The target is a TfoX N-terminal domain-containing protein from Rhodobacterales. Its binding site combines residues from several strands with neighbouring loops and the C-terminal tail, and the binder is an antibody Fv.

Target sequence: MRTQADIRAILERLAEAEPDLTVKGKKTPYLAVNGNMFAFIDPEAALCLRFAEADRAALAAQFGVGPVMQYGAVMRGYVALPSAVISDDARLTELFARCVDRARALKPKPTER

Starting Fv: VH: QVQLQESGPGLVAPSQSLSITCTVSGFDLDDYHVNWVRQPPGKGLEWLGMIPFWGEESYNSALKSRLSISKDNSKSQVFLKMNSLHTDDTARYYCARSERVKFDYWGQGTTLTVSS VL: DIVLTQSPASLSASVGETVTITCRASGNIGNQLAWYQQKQGKSPQLLVYSASKLADGVPSRFSGSGSGTQYSLKINSLQPEDFGSYYCQHGNKDSSTFGGGTKLEIK

Modelled complex:
Amino acid sequence: MRTQADIRAILERLAEAEPDLTVKGKKTPYLAVNGNMFAFIDPEAALCLRFAEADRAALAAQFGVGPVMQYGAVMRGYVALPSAVISDDARLTELFARCVDRARALKPKPTER
Amino acid sequence: QVQLQESGPGLVAPSQSLSITCTVSGFDLDDYHVNWVRQPPGKGLEWLGMIPFWGEESYNSALKSRLSISKDNSKSQVFLKMNSLHTDDTARYYCARSERVKFDYWGQGTTLTVSS
Amino acid sequence: DIVLTQSPASLSASVGETVTITCRASGNIGNQLAWYQQKQGKSPQLLVYSASKLADGVPSRFSGSGSGTQYSLKINSLQPEDFGSYYCQHGNKDSSTFGGGTKLEIK
């Protein structure tokens, strides 16, 4: 139903509501803060958000979804949001805010040597 | 045209630090991972680490305490730092682009000699 | 950590022969395996990825196969330019490793 471009537009709108967030990447659109990625769009147009592990486990169970996989490994902390959640603006906004808050609390990663 | 090119000091004394720069062109560091691989003279390839497009680097567990990888996407540069050099670190050092498992483009490599 | 055991370590063959190089993984790697050719004094070049997919520009006499823990690179009808070293490689977002290499020499 929704394409990667449709999900990218949604992610851009969510990012505009936050200071200093800009969607990066063309092949795999993503958001990072201080070098720590917390959101990306997979090849099947699923929006994947990163949470603390307890929250990840609870949300995955609630949505009935399995682990998020990329590059042959489990993407720790990520949940793929189902279509029903993407369509629910209040729910989506709340989940996005939670993952942003977690990401901003992480230790910055350097961008130079 | 996709290109990667390493530049480094060539010769370094033991116990000093190595810094090598990989300058890339023809692709965006927001879309691809960059790996560091070394090859001692007459020996095989050894993976050192990777910085993915999102920036959370990973390292060869045996060398992790001495390695640091970083990048500057705006300059199209990836950096390798290795501390506490030994003569065993003498090798050709490569950077290579990857998407998933495949390392599809490699630099020509730069030789590091660690000698007193 | 996955360990790749490549065999043989060296191999002599004549132009026109068919050779097979093997790569055994210490655990199931789900076709996340690539093969590289390295000629003396040159950078490695990708031959095969995802166990069996040929990289662009690689001659069809090269083929990769295998699954689970057992993988092979086959070179049909060897040409003079095929002599050199061959490496298998496995990796994911967290780590990567190379096999020990196979030196292919002209008989």

Numbering runs sequentially along each chain rather than following an antibody scheme. Binder residues are marked HC (heavy chain) or LC (light chain), and unmarked residues belong to the target. All structures and binding effects are computed rather than measured, and may be mistaken.

Initially, CDR-H1 meets the K24–K27 loop, CDR-H2 lies against Y30, M37, R50 and K109, and CDR-L3 meets the Y71–M75 loop. Each design is made from the incumbent, the best design so far, and compared with it.

## Design 1

HC D31T gives much lower predicted affinity. In CDR-H1, the aspartate hydrogen-bonds to the backbone of K26 and K27 and rests against both lysines. The mutant cannot be placed reliably on the target, which suggests that a neutral hydroxyl is a poor substitute for a carboxylate beside this basic loop.

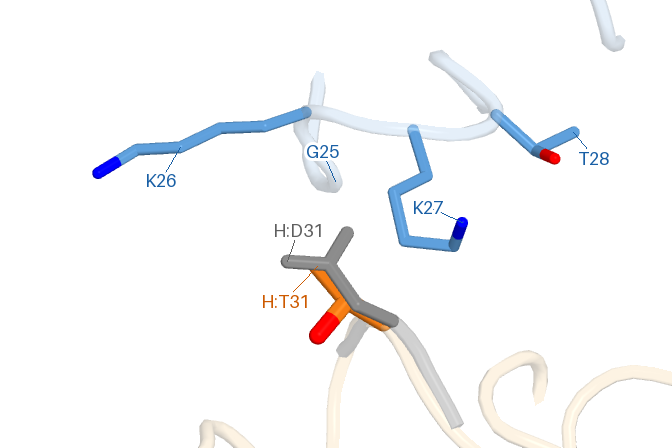
HC D31T is overlaid on the incumbent's pose near K26 and K27, with the old side chain gray, the new one orange and target residues blue. Dashes in these pictures mark polar contacts in a single prediction; the description keeps to bonds found in a majority of the models.

## Design 2

With HC R100K, predicted affinity is essentially unchanged, and the incumbent stays. Both side chains lie against Y71 from CDR-H3, although the backbone hydrogen bond between LC K93 and Y71 is lost. The guanidinium group appears to offer no particular advantage over lysine's amine.

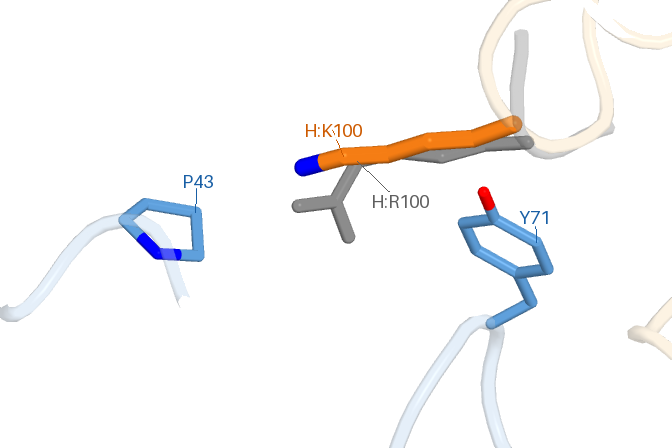
HC R100K is shown with P43 and Y71.

## Design 3

For HC D31L + HC Y32I + HC E56T + LC G91A, predicted affinity is far lower, and the binding mode becomes uncertain. The mutations remove the carboxylate at K26 and K27, the HC Y32 ring against K27, and the CDR-H2 glutamate that pairs with R50 and hydrogen-bonds to the M37 backbone. LC G91, in CDR-L3, has no stable contact to lose. Losing two acids on a basic surface is a plausible cause, but their effects are not separated here.

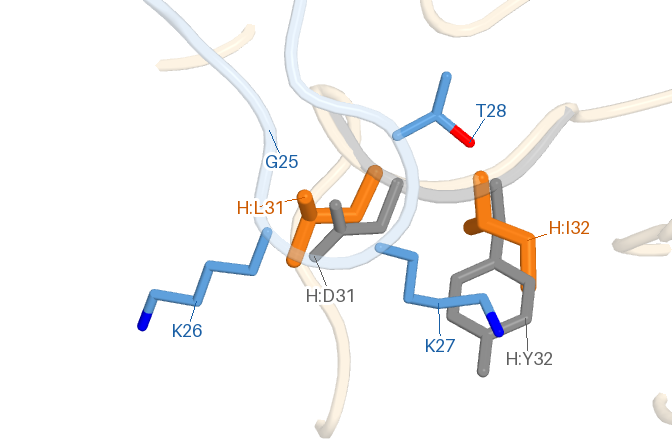
HC D31L and HC Y32I are overlaid on the incumbent's pose beside G25–T28.

## Design 4

HC D30V + HC Y32W + HC F53M + HC R100L leaves predicted affinity much lower. In the incumbent, HC D30 touches K24 and hydrogen-bonds to Y30, while HC F53 in CDR-H2 covers T28 and Y30. Valine cannot make that side-chain hydrogen bond, and methionine lacks a flat ring. The residues facing K27 and Y71 also change, and no dependable pose remains to show which mutation matters most.

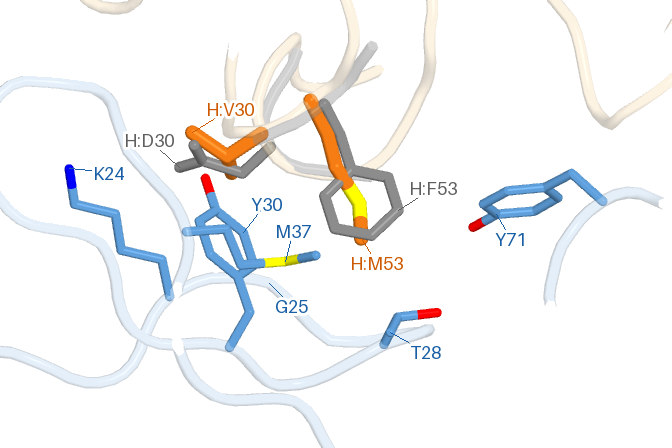
HC F53M and HC D30V are overlaid on the incumbent's pose near K24, T28 and Y30.

## Design 5

Predicted affinity is far lower for HC D30L + HC D31Y + HC E56I + LC D94S. Four acids become neutral, including those facing K24, K26, K27 and R50; LC D94 in CDR-L3 only grazes A73. The complex is not modelled with confidence, consistent with a loss of charge complementarity.

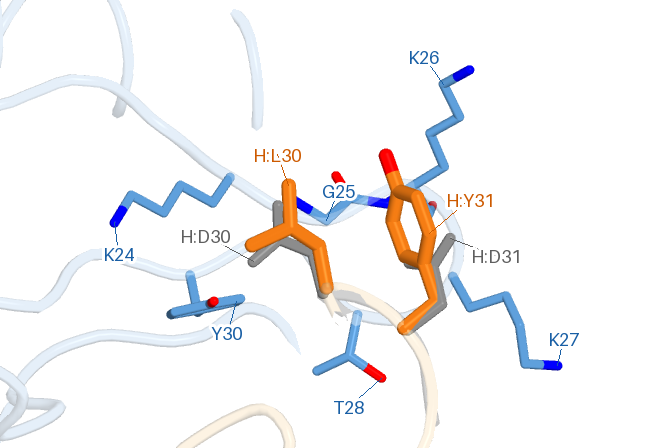
HC D31Y and HC D30L are overlaid on the incumbent's pose near K24–T28 and Y30.

## Design 6

HC D31L alone yields much lower predicted affinity and no trustworthy pose. Leucine resembles aspartate in shape, but its side chain cannot hydrogen-bond to the K26 and K27 backbone or offset their charge. This mutation could by itself account for the result of design 3.

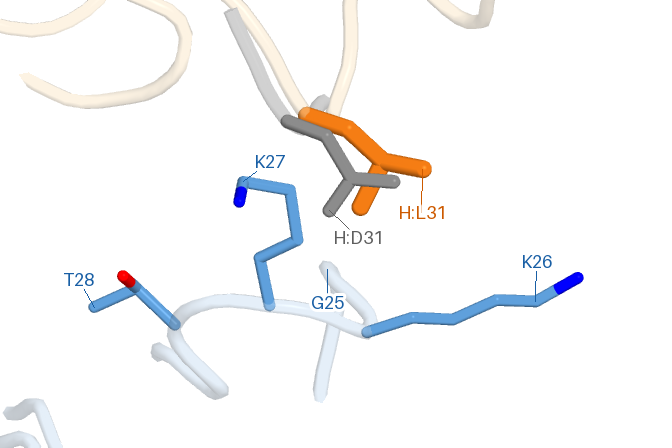
HC D31L is overlaid on the incumbent's pose beside G25–T28.

## Design 7

With HC H33Y + HC W54L + HC E56W + HC E99Y, predicted affinity is again far lower. The mutations alter the CDR-H1 ring beside Y71, shrink the CDR-H2 tryptophan spanning Y30, M37 and Y71, and remove the glutamates paired with R50 and K27. Any of these could contribute, and the resulting pose is too uncertain to distinguish them.

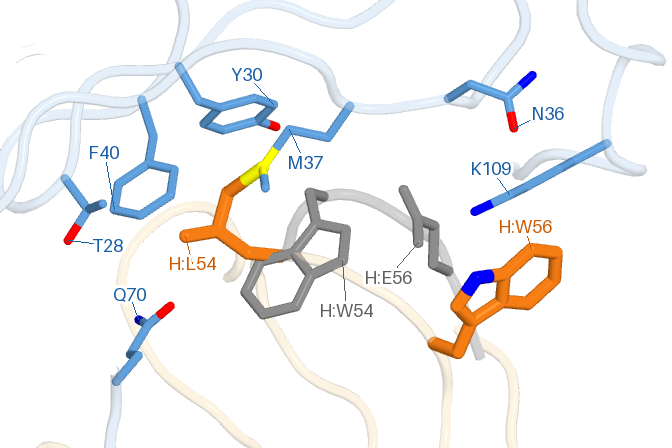
HC W54L and HC E56W are shown with nearby residues including Y30, M37 and K109.

## Design 8

HC D31S also has much lower predicted affinity, with no well-defined placement. Serine is small and polar, so crowding is an unlikely explanation. Taken with threonine and leucine, it suggests that the K26–K27 loop needs the charge and hydrogen-bonding geometry of the carboxylate.

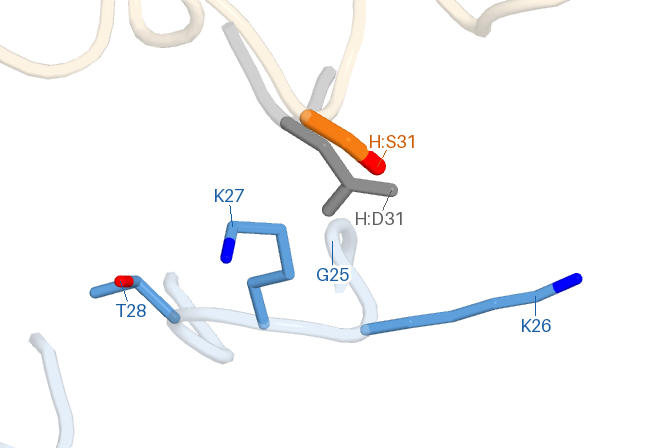
HC D31S is overlaid on the incumbent's pose beside G25–T28.

## Design 9

HC D30P + HC Y32Q + HC E57I + LC G91S makes predicted affinity far lower. The side chains that hydrogen-bond to Y30, lie against K27 and pair with K109 are all replaced, and proline may also distort CDR-H1. Without a credible pose, the loss cannot be traced to one mutation.

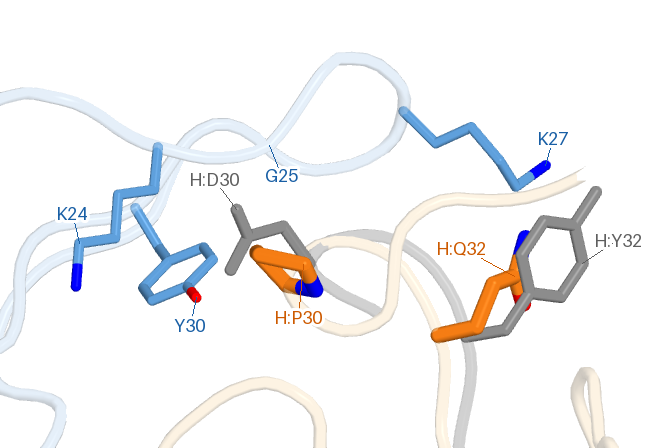
HC D30P and HC Y32Q are overlaid on the incumbent's pose near K24, K27 and Y30.

## Design 10

For HC H33F, predicted affinity is much higher, and this design becomes the incumbent. Phenylalanine sits against Y71 as histidine does, while HC R100 loses its firm contact with that residue. The contacts alone do not explain so large a gain, but a bigger, less polar ring probably suits the tyrosine better and costs less to bury.

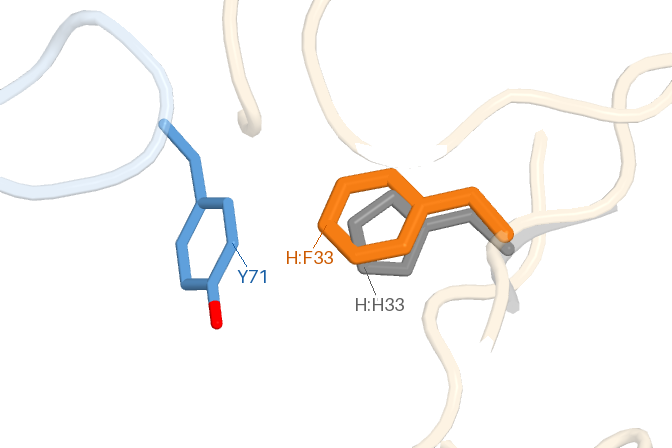
HC H33F is shown with Y71.

## Design 11

HC R100N gives higher predicted affinity and is carried forward with HC H33F. The arginine now only brushes P43, Q70 and Y71, and asparagine is similarly peripheral to Y71 and G72. No strong new contact explains the gain. Removing a long, positive side chain near a basic target may help, which would fit the absence of a gain with lysine.

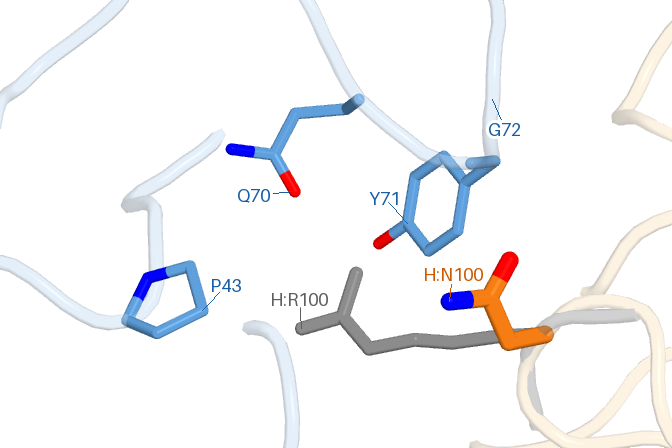
HC R100N is shown with P43 and Q70–G72.

## Design 12

Predicted affinity is about the same with HC V101T, which is not adopted. Neither residue holds a steady target contact from this CDR-H3 position. Neighbouring HC N100 settles against Y71, without evident benefit.

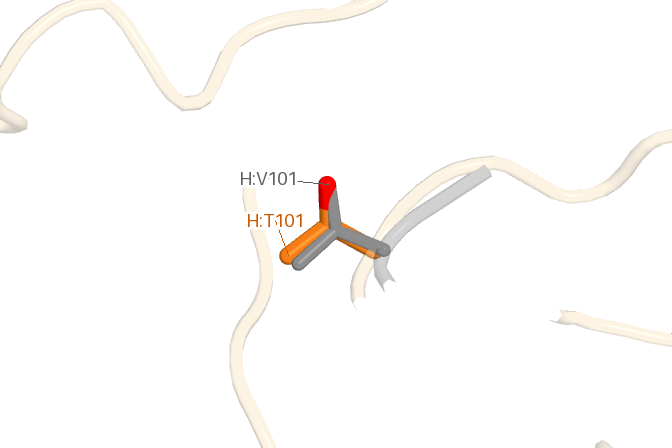
HC V101T is shown with no target residue close enough to draw.

## Design 13

HC F33L results in much lower predicted affinity. Leucine fails to keep the contact with Y71, and LC Q32 in CDR-L1 loses its contact with G72. A salt bridge gained between HC E57 and K109 does not compensate. Hydrophobicity alone seems insufficient here, and the reach and flat face of the ring probably matter.

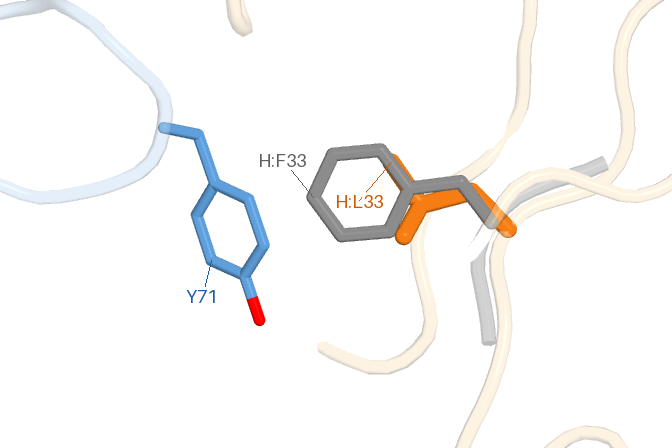
HC F33L is shown with Y71.

## Design 14

With HC E56P, predicted affinity is lower. Proline keeps the glutamate's contact with K109 and also touches G35, but cannot form its salt bridge to R50. That charge pair appears to be worth more than the added packing, although proline may also constrain CDR-H2.

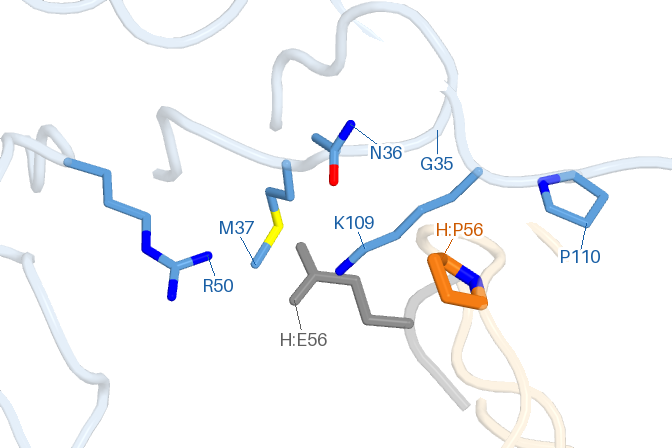
HC E56P is shown with nearby residues including G35, R50 and K109.

## Design 15

HC E57T + HC S58N + HC S98Q + HC V101T has higher predicted affinity, and all four mutations enter the incumbent. In CDR-H2, a glutamate that now scarcely reaches K109 gives way to a threonine lying against T111. HC G55 gains backbone hydrogen bonds to T111 and E112, and framework residue HC S70 also meets T111. In CDR-H3, HC T101 now touches Y71, whereas HC positions 58 and 98 have no stable contact before or after.

Closer engagement of the target's tail is a plausible source of the gain. No single mutation can be credited, and HC V101T alone has little effect in design 12.

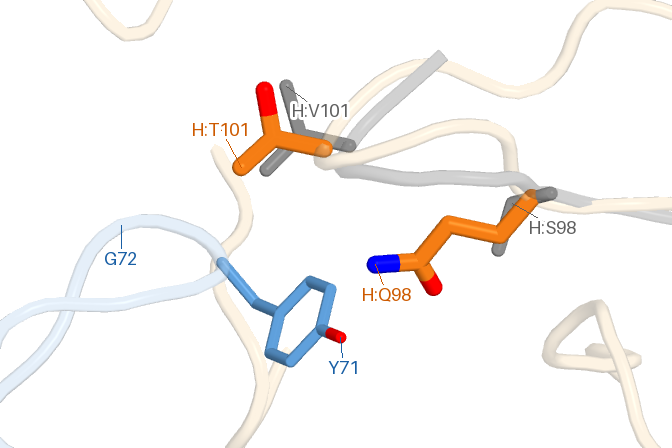
HC V101T and HC S98Q are shown with Y71 and G72.

## Design 16

Predicted affinity is lower for HC F53L. Leucine retains the backbone hydrogen bond to Y30 and the contacts with Y30 and Y71, but no longer reaches T28. The HC G55 hydrogen bonds and the HC T57 contact with the tail also disappear, suggesting that the ring helps position all of CDR-H2.

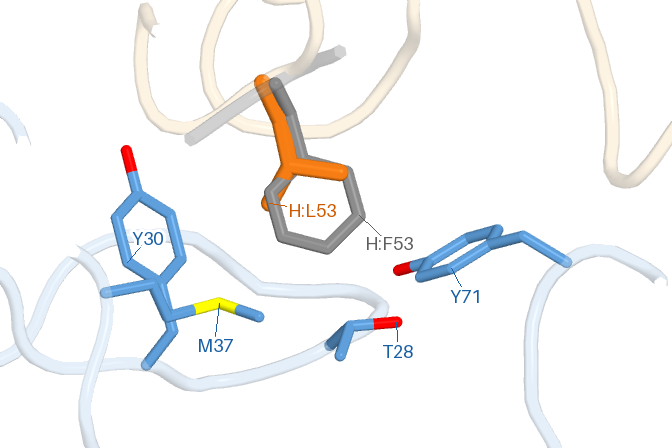
HC F53L is shown with T28, Y30, M37 and Y71.

## Design 17

HC F33L, now on the background of design 15, gives lower predicted affinity, though the drop is smaller than in design 13. This time leucine does contact Y71. However, backbone hydrogen bonds from HC G55 to T111 and E112, and from framework residue HC K71 to T111, are lost. The fit at Y71 may therefore influence how the Fv meets the tail.

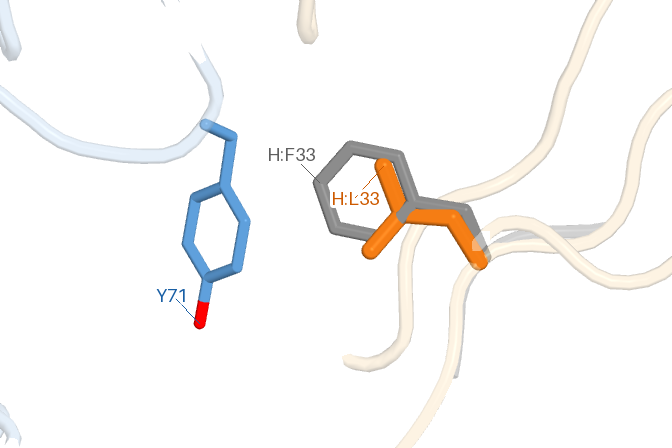
HC F33L is shown beside Y71.

## Final design

Design 15 is the best overall, with much higher predicted affinity than the start and a confidently modelled interface. It carries HC H33F + HC E57T + HC S58N + HC S98Q + HC R100N + HC V101T, and its LC is unchanged.

Final Fv: VH: QVQLQESGPGLVAPSQSLSITCTVSGFDLDDYFVNWVRQPPGKGLEWLGMIPFWGETNYNSALKSRLSISKDNSKSQVFLKMNSLHTDDTARYYCARQENTKFDYWGQGTTLTVSS VL: DIVLTQSPASLSASVGETVTITCRASGNIGNQLAWYQQKQGKSPQLLVYSASKLADGVPSRFSGSGSGTQYSLKINSLQPEDFGSYYCQHGNKDSSTFGGGTKLEIK

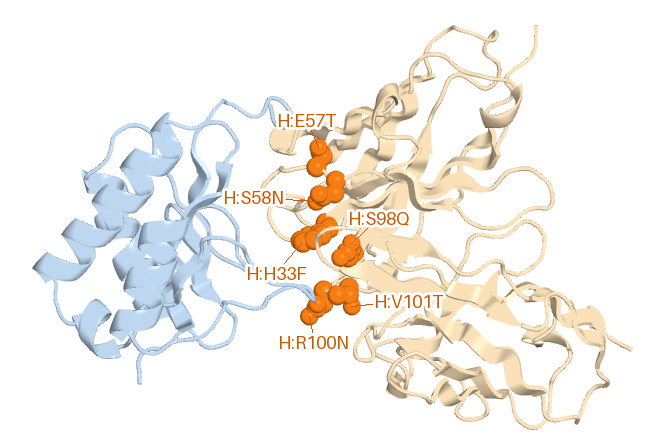
The final complex is shown with the target pale blue, the binder pale orange and side chains that differ from the start as orange spheres.

The predictions favor a binder that offers acids to the target's basic residues and aromatic rings to its tyrosines. The clearest acidic positions are HC D31, at the K26–K27 backbone, and HC E56, paired with R50 and K109. Phenylalanine is preferred at HC 33, against Y71, and at HC 53, across T28, Y30 and Y71. HC D30, HC Y32, HC W54 and HC E99 also contact these surfaces, but are mutated only in combinations, so their individual importance is less certain.

Around this core, LC Q32, LC N92 and LC K93 hold the Y71–M75 loop, while HC G55, HC T57 and HC S70–D72 engage T111–R113, partly through backbone hydrogen bonds. A short, neutral asparagine is favored over arginine at HC 100. The predictions argue against neutral replacements for HC D31, proline at HC 56, and leucine in place of either phenylalanine.